Residue replacements in a nanobody directed at an MmcQ/YjbR family protein

The target was a bacterial DNA-binding protein of the MmcQ/YjbR family, and the binder was a nanobody (VHH). All structures and binding effects described here were inferred by computation, and none was measured.

Target sequence: MDDVQLERVRRLCLRFPEAWEKLSHGEPNFFTGKRVFTSFAGQYHEEGRAAIWVPAPPGDQEFLIEHQPEVFFKPPYVGHRGWVGIELERIDVEDLSDHIETAWRMIATKKLQKSYDLGEE

Starting design: DVQLVESGGGLVQPGGSLRLSCAASGFTFSDYVMGWFRQAPGKEREFIGSISGGDGSTFYAVSEKGRFTISRDNSKNTLYLQMNSLRPEDTAVYYCAALRTSDERTSPPYWGQGTLVTVSS

Modelled complex:
Amino acid sequence: MDDVQLERVRRLCLRFPEAWEKLSHGEPNFFTGKRVFTSFAGQYHEEGRAAIWVPAPPGDQEFLIEHQPEVFFKPPYVGHRGWVGIELERIDVEDLSDHIETAWRMIATKKLQKSYDLGEE
Amino acid sequence: DVQLVESGGGLVQPGGSLRLSCAASGFTFSDYVMGWFRQAPGKEREFIGSISGGDGSTFYAVSEKGRFTISRDNSKNTLYLQMNSLRPEDTAVYYCAALRTSDERTSPPYWGQGTLVTVSS
Repeated sequence: MDDVQLERVRRLCLRFPEAWEKLSHGEPNFFTGKRVFTSFAGQYHEEGRAAIWVPAPPGDQEFLIEHQPEVFFKPPYVGHRGWVGIELERIDVEDLSDHIETAWRMIATKKLQKSYDLGEE
Repeated sequence: DVQLVESGGGLVQPGGSLRLSCAASGFTFSDYVMGWFRQAPGKEREFIGSISGGDGSTFYAVSEKGRFTISRDNSKNTLYLQMNSLRPEDTAVYYCAALRTSDERTSPPYWGQGTLVTVSS
């Protein structure tokens, strides 16, 4: 497991309201309330490269993969639902943060999003 | 305050033509790959094609049969889709999208709200 990348992902995910972490099949998953918005895939890649899987708005998976296939991929199990995989070694922290926030906004309730938008954290 | 606003949709008879526009604001238009997608009722969102911000290179989905032409006017921050020889199967909500690829950035795409095209006699 790539502990540096996992810690990076933890910091980016746990800043959201009602965010918490749970292991599922040996990999950390990040929730907002009762809903998952990011799955860490440190052991799932063949070469041990760390990735995350995130839900994505309709069309995002196709658009991202078509134009940035070295960074984005269709993950197993959830890719048929439009989730996108992100190669953590190939994305800078600012862009990664933006993708995680996009996923969180898809999943989080309007109440939580409003709370987040009014806060400074 | 990124906004993408599609317009130009409406009712058209089979064999007709329609030009869709996508007005963009809140970002440097020429830095973005712009794309067109559509979603027919009960179907998954389908990629139509894209056009680069730099040299204006176009890319069309394999399924596209040459009836549609993508263009952009960077001085007006506007993306266009010219649709000719329209068929009932082209009935869908049409979306524009923007993906930043300059400076090796991999930010999430932005999406418009869509404009309805109905092809019916």

Residues are numbered sequentially along each chain, without an antibody numbering scheme.

The starting design sat across two helical stretches of the target and their adjoining loops. On the first stretch, target F63 was surrounded by binder V33, F37, A97, L99 and P109, while target H67 and D60 formed hydrogen bonds with binder S50 and W111, respectively. The second stretch, rich in acidic residues, met the binder's CDR3 loop. There binder R105, T106 and S107 made polar contacts with target D95, and binder P108 rested against target D98 and H99. Each mutant was made from, and compared with, the best design up to that point, called the current lead.

1. The replacement E104G removed a CDR3 side chain that had no lasting contact with the target. Following this change, predicted binding was greatly enhanced, and the mutant became the current lead. The glycine made no lasting contact either, although binder F47 in the framework now lay against target E62. Contacts at position 104 did not explain the gain. Removing a negative charge may have eased repulsion from an acidic surface, or glycine may have let the loop bend more favorably.

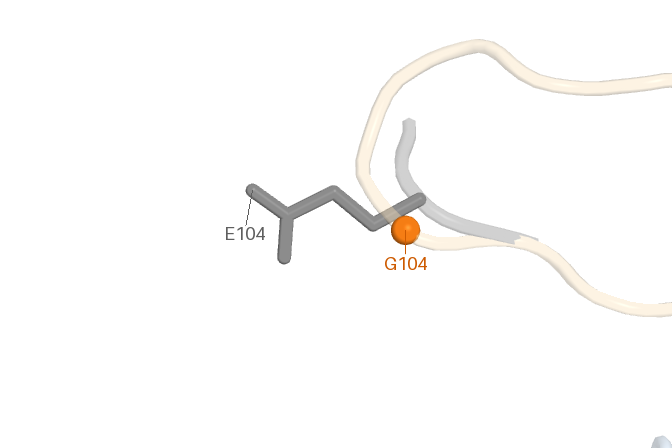
Close-up of E104G, with the old side chain gray and the new residue orange; target residues, blue in other close-ups, are too distant to be drawn. In every panel, a dashed line is a polar contact in that particular model; the description keeps to bonds found in a majority of the models.

2. A98L enlarged a CDR3 alanine that only grazed target F63. In this mutant, modelled recognition of the target was far poorer, and the alanine was kept. No reliable bound arrangement emerged. Since binder A97 and L99 on either side both pressed against target F63, a larger residue between them may have distorted that part of the loop.

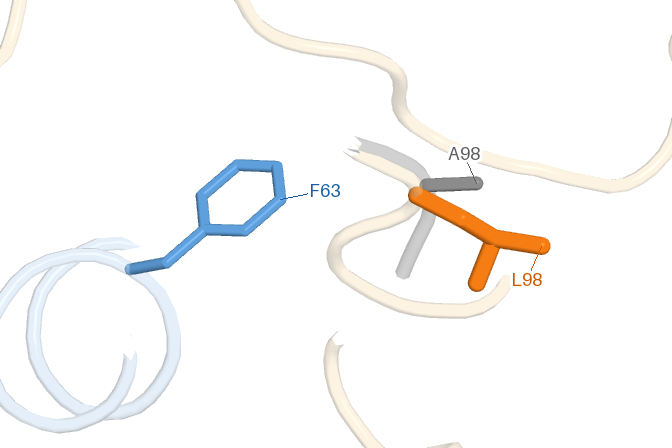
A98L, overlaid on the pose of the current lead, with target F63.

3. V33S put a small polar residue in CDR1, where valine had lain against target F63 and H67. After this replacement, the binder was expected to bind more loosely, so the current lead stood. Serine stayed against target H67 and hydrogen-bonded to it, but no longer reached F63. Among other shifts, binder R45 gained a salt bridge to target D60, while binder S107 lost its bond to target D95 and binder P109 parted from target L64. The new polar contacts apparently did not make up for the lost nonpolar packing.

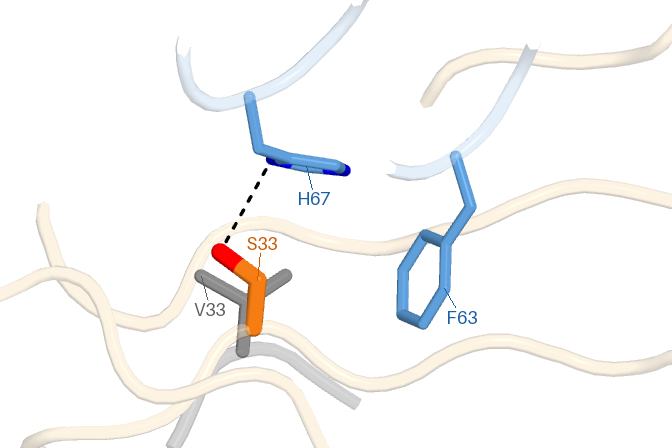
V33S beside target F63 and H67.

4. P108R exchanged the CDR3 proline resting on target D98 and H99 for a long, positively charged residue. The resulting binder was predicted to hold the target much less tightly and was set aside. The arginine touched and hydrogen-bonded to target T102 instead, and binder R105 gained a salt bridge to target E94. Even beside an acidic helix, added positive charge seemed a poor substitute for the fit and rigidity of the proline ring.

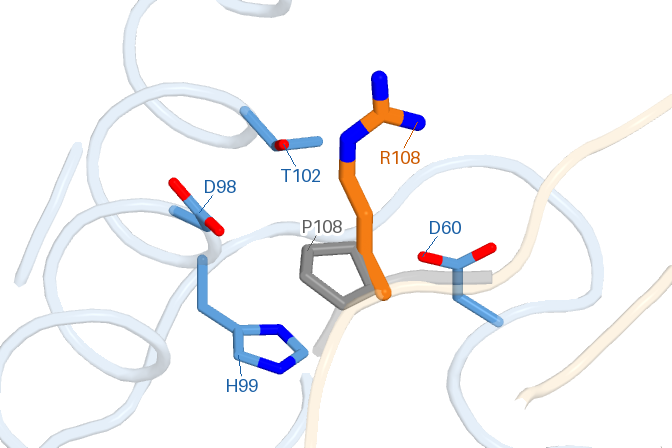
P108R with target D60, D98, H99 and T102.

5. S107P replaced a CDR3 serine that had hydrogen-bonded to target D95. Following this replacement, computed binding was enhanced, and the mutant, which also carried E104G, became the current lead. The proline lay against target D95. Binder R105 added packing on the same residue and a salt bridge to target E94, and binder R100 gained a backbone hydrogen bond to target Q68. Binder T106 gave up its side-chain bond to target D95 and its contacts with V71 and I91. Proline restricts backbone rotation, and it probably held the loop in a shape whose advantages outweighed these losses.

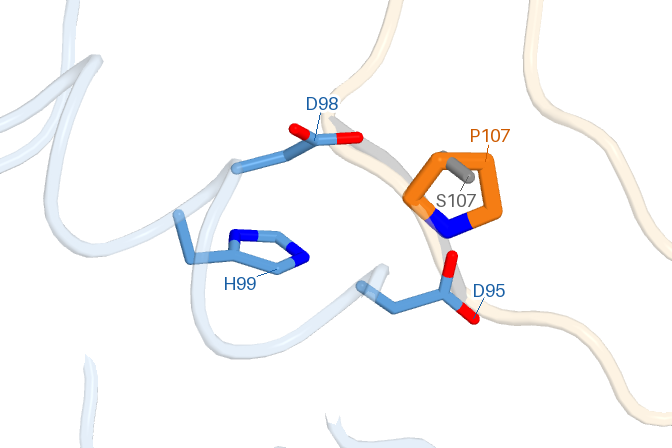
S107P beside target D95, D98 and H99.

6. R105D reversed the charge of a CDR3 residue that lay along target D92 and D95 and formed salt bridges with E94 and D95. In this mutant, predicted recognition was far poorer, and arginine was retained. The complex could not be modelled with confidence. A carboxylate facing this acidic cluster would probably be repelled where the arginine had been attracted.

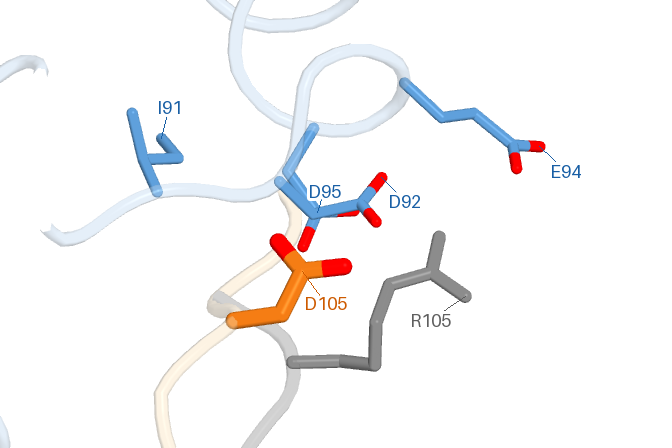
R105D, overlaid on the pose of the current lead, with target I91, D92, E94 and D95.

7. A98M introduced a long, flexible side chain at the CDR3 alanine that skimmed target F63. After this replacement, the binder was expected to bind far more loosely, and the current lead was unchanged. No dependable placement on the target was found. Unbranched methionine had fared like branched leucine, which suggested that the position lacked room for a larger side chain of either shape.

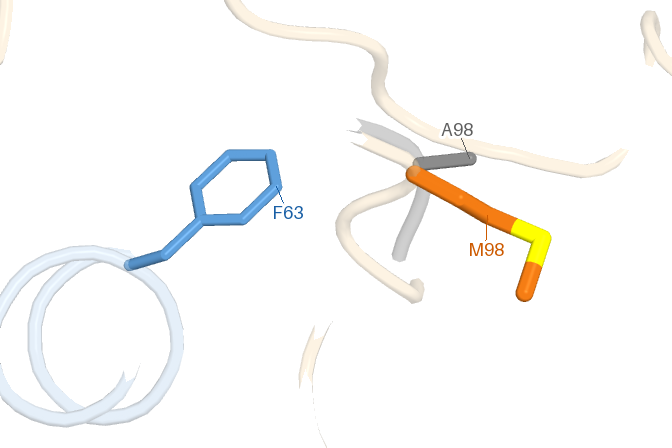
A98M, superimposed on the current lead, near target F63.

8. P107Y placed a large aromatic residue where the binder's proline met target D95. With this change, the binder was predicted to grip the target much less tightly, so proline stayed. The tyrosine only brushed target L64 and H99. The backbone hydrogen bonds from binder R100 to target Q68 and from binder T106 to target H99 disappeared, although T106 bonded to H99 in another way and binder P108 reached target T102. The loop had apparently shifted once proline no longer constrained it.

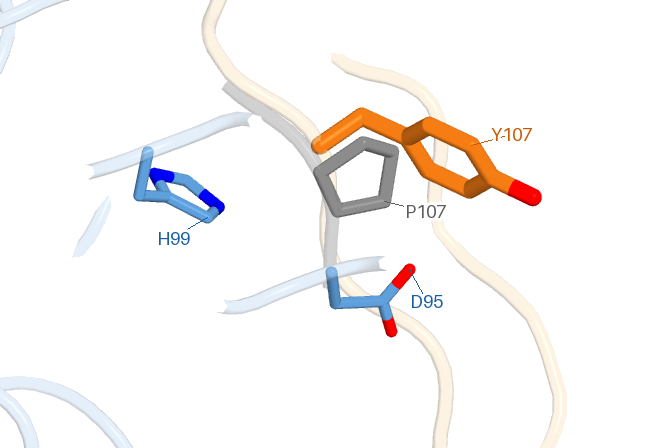
P107Y with target D95 and H99.

9. T106Q lengthened a CDR3 residue that nestled against target Q68 and F72 and made backbone hydrogen bonds to D95 and H99. Following this replacement, modelled binding was sharply reduced, and the mutant was dropped. Its position on the target was uncertain. The compact threonine had linked both parts of the site, and glutamine may have been too long for the same space.

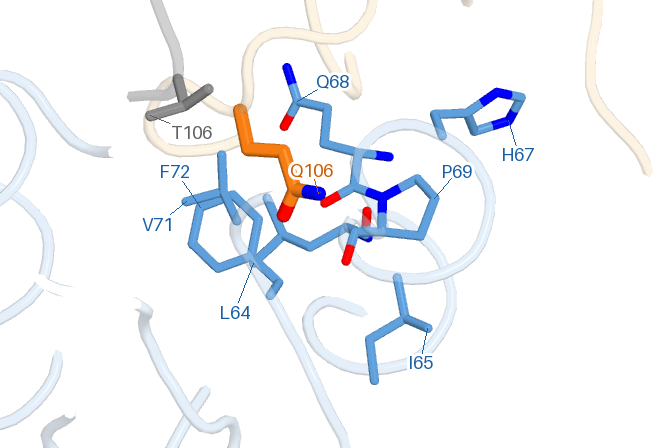
T106Q, overlaid on the pose of the current lead, among target residues including L64, H67, Q68, V71 and F72.

10. V33N substituted a polar amide for the CDR1 valine touching target F63 and H67. In this mutant, computed recognition was much poorer, and valine remained. No trustworthy model of the complex was obtained. Taken with the serine result, this suggested that these target rings were better matched by a nonpolar side chain, which sheds water at little cost.

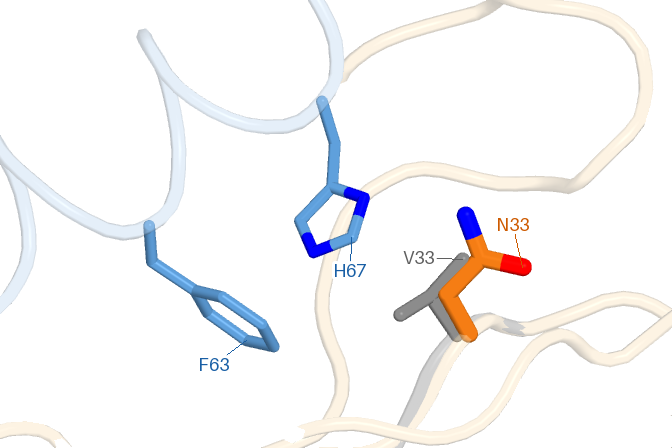
V33N, superimposed on the current lead, with target F63 and H67.

11. P109F put an aromatic side chain in place of the CDR3 proline seated against target D60, F63 and L64. After this replacement, the binder was expected to attach far more loosely, and the change was not kept. The mutant had no well-defined binding mode. Although the patch was largely nonpolar, phenylalanine may have crowded it while also freeing a backbone that proline had restrained.

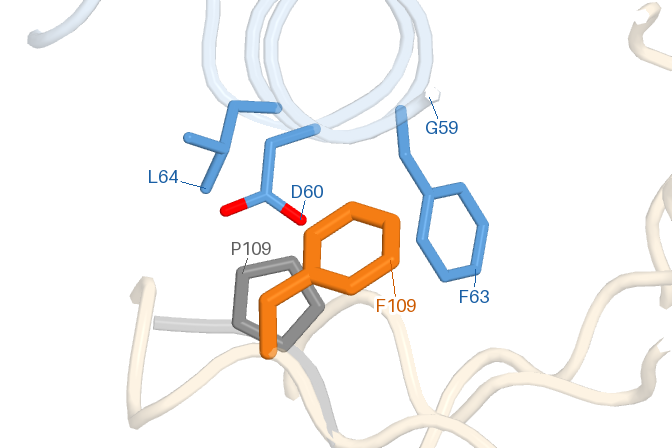
P109F, overlaid on the pose of the current lead, with target G59, D60, F63 and L64.

12. R100P introduced proline at a CDR3 position joined to target Q68 by a backbone hydrogen bond. This binder was predicted to bind much less tightly and did not displace the current lead. The bond was lost, leaving only a glancing contact with target Q68, and binder F47 parted from target E62. Proline lacks an amide hydrogen and permits few backbone angles, and either property could have been unsuitable here.

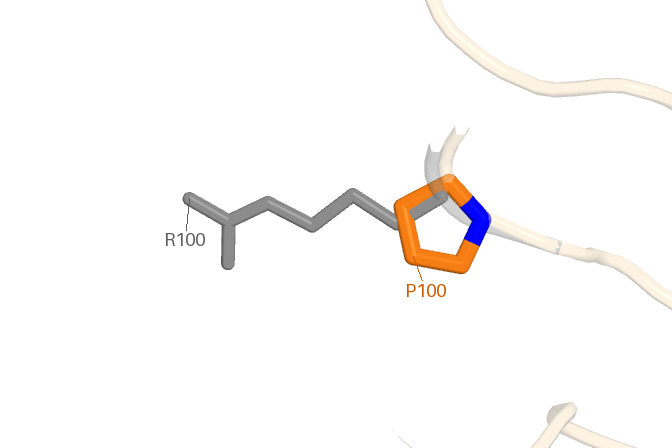
Close-up of R100P, with no target residue near enough to be drawn.

13. P108A reduced the binder proline lying against target D98 and H99 to an alanine. Following this replacement, predicted binding was greatly reduced, and proline was retained. Alanine still touched target H99 and made backbone hydrogen bonds to D98 and H99, but the packing on D98 was lost, as was that of binder W111 on target G59. As with arginine, new hydrogen bonds seemed unable to compensate for the shape and stiffness of the ring.

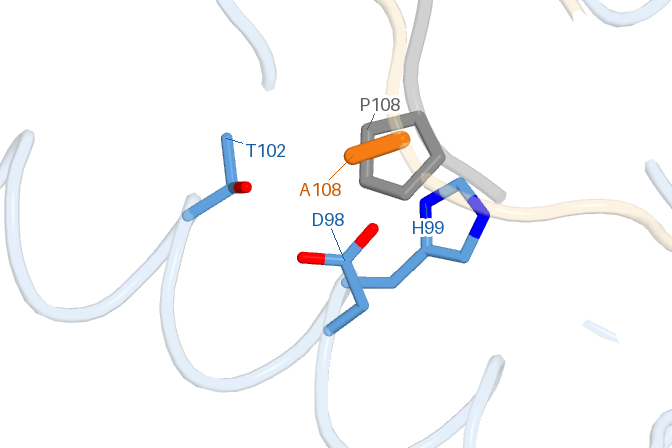
P108A beside target D98, H99 and T102.

14. S50V exchanged the CDR2 serine that hydrogen-bonded to target H67 for a branched, nonpolar residue. In this mutant, modelled recognition was far poorer, so serine stayed. The binder could not be placed reliably. Valine has no hydroxyl to offer the histidine, and its extra bulk may also have been hard to accommodate.

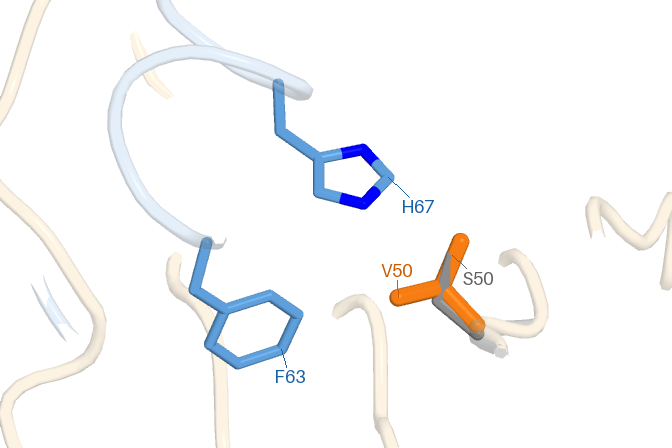
S50V, superimposed on the current lead, with target F63 and H67.

15. R105Y set an uncharged aromatic residue in place of the binder arginine that touched target D92 and paired with E94 and D95. After this replacement, the binder was expected to bind much more loosely, and the current lead held. Tyrosine made only a backbone hydrogen bond to target Q68, leaving the arginine's contacts unreplaced. Together with the aspartate result, this implied that the position needed to attract the acidic cluster, and that merely avoiding repulsion was not enough.

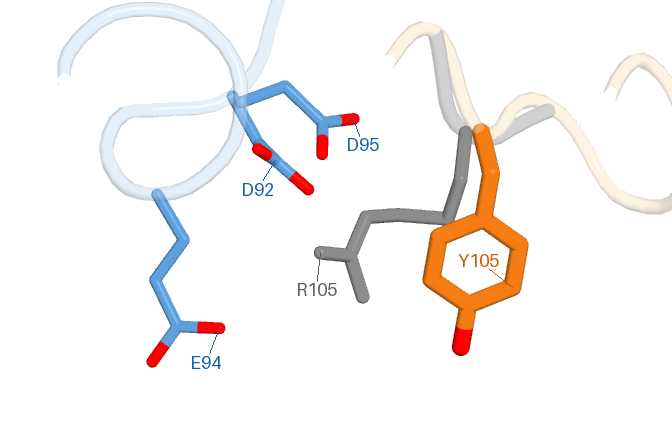
R105Y with target D92, E94 and D95.

16. S50K placed a long, positively charged side chain where the binder's serine bonded to target H67. With this replacement, the binder was computed to hold the target far less tightly, and it was not carried forward. No convincing complex emerged. Lysine and valine differ in chemistry but are both larger than serine, so limited space beside target H67 was a plausible common cause.

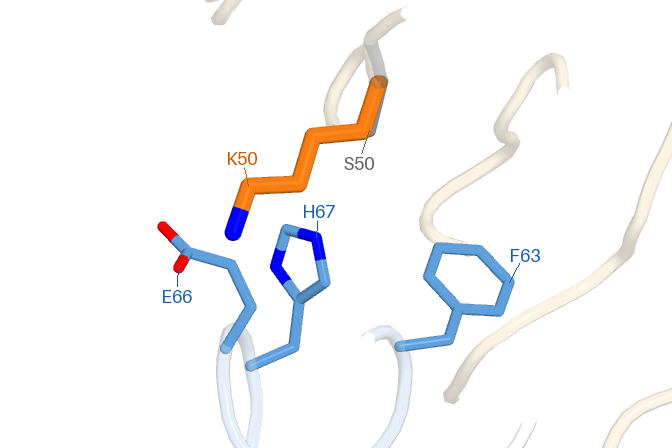
S50K, overlaid on the pose of the current lead, with target F63, E66 and H67.

17. P107H substituted histidine for the CDR3 proline resting against target D95. Following this replacement, predicted binding was strongly reduced, and proline was kept. The histidine hydrogen-bonded to target D95 and D98, and binder T106 regained its side-chain bond to D95, so the contacts alone did not explain the decline. Serine, tyrosine and histidine had all fallen short of proline, which pointed to backbone shape as the main contribution of this position.

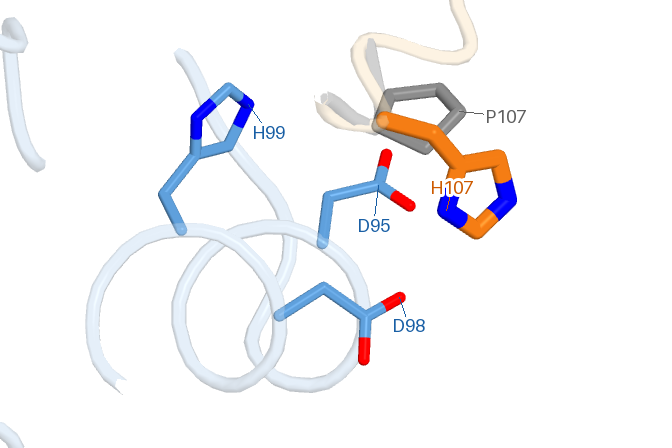
P107H beside target D95, D98 and H99.

The best design of the series was mutant 5, which carried E104G and S107P. It was predicted to bind far better than the starting design, and its interface was modelled with confidence.

Final design: DVQLVESGGGLVQPGGSLRLSCAASGFTFSDYVMGWFRQAPGKEREFIGSISGGDGSTFYAVSEKGRFTISRDNSKNTLYLQMNSLRPEDTAVYYCAALRTSDGRTPPPYWGQGTLVTVSS

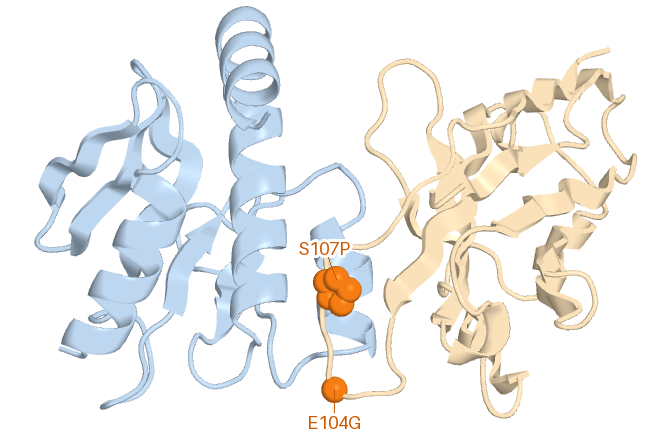
The whole final complex, with the target pale blue, the binder pale orange and the replacements E104G and S107P marked by orange spheres.

Against this target, the predictions favored a close-fitting nonpolar surface around target F63, L64 and H67. Binder V33 and P109 contributed to it, together with F37, A97 and L99, which were not varied. Beside this surface, they favored a small alanine at binder position 98 and a serine at 50 to hydrogen-bond with target H67. For the acidic helix, they favored an arginine at binder position 105 to pair with target E94 and D95, a compact threonine at 106, and prolines at 107 and 108, with glycine preferred to glutamate at 104.

The changes to avoid in the binder, according to the same predictions, were polar residues at 33, larger side chains at 50, 98 or 106, loss of the positive charge at 105, and proline at 100. Replacing any of the prolines from 107 to 109 was also disfavored, even where the newcomer added hydrogen bonds, which suggested that the shape of CDR3 mattered more there than extra polar contacts.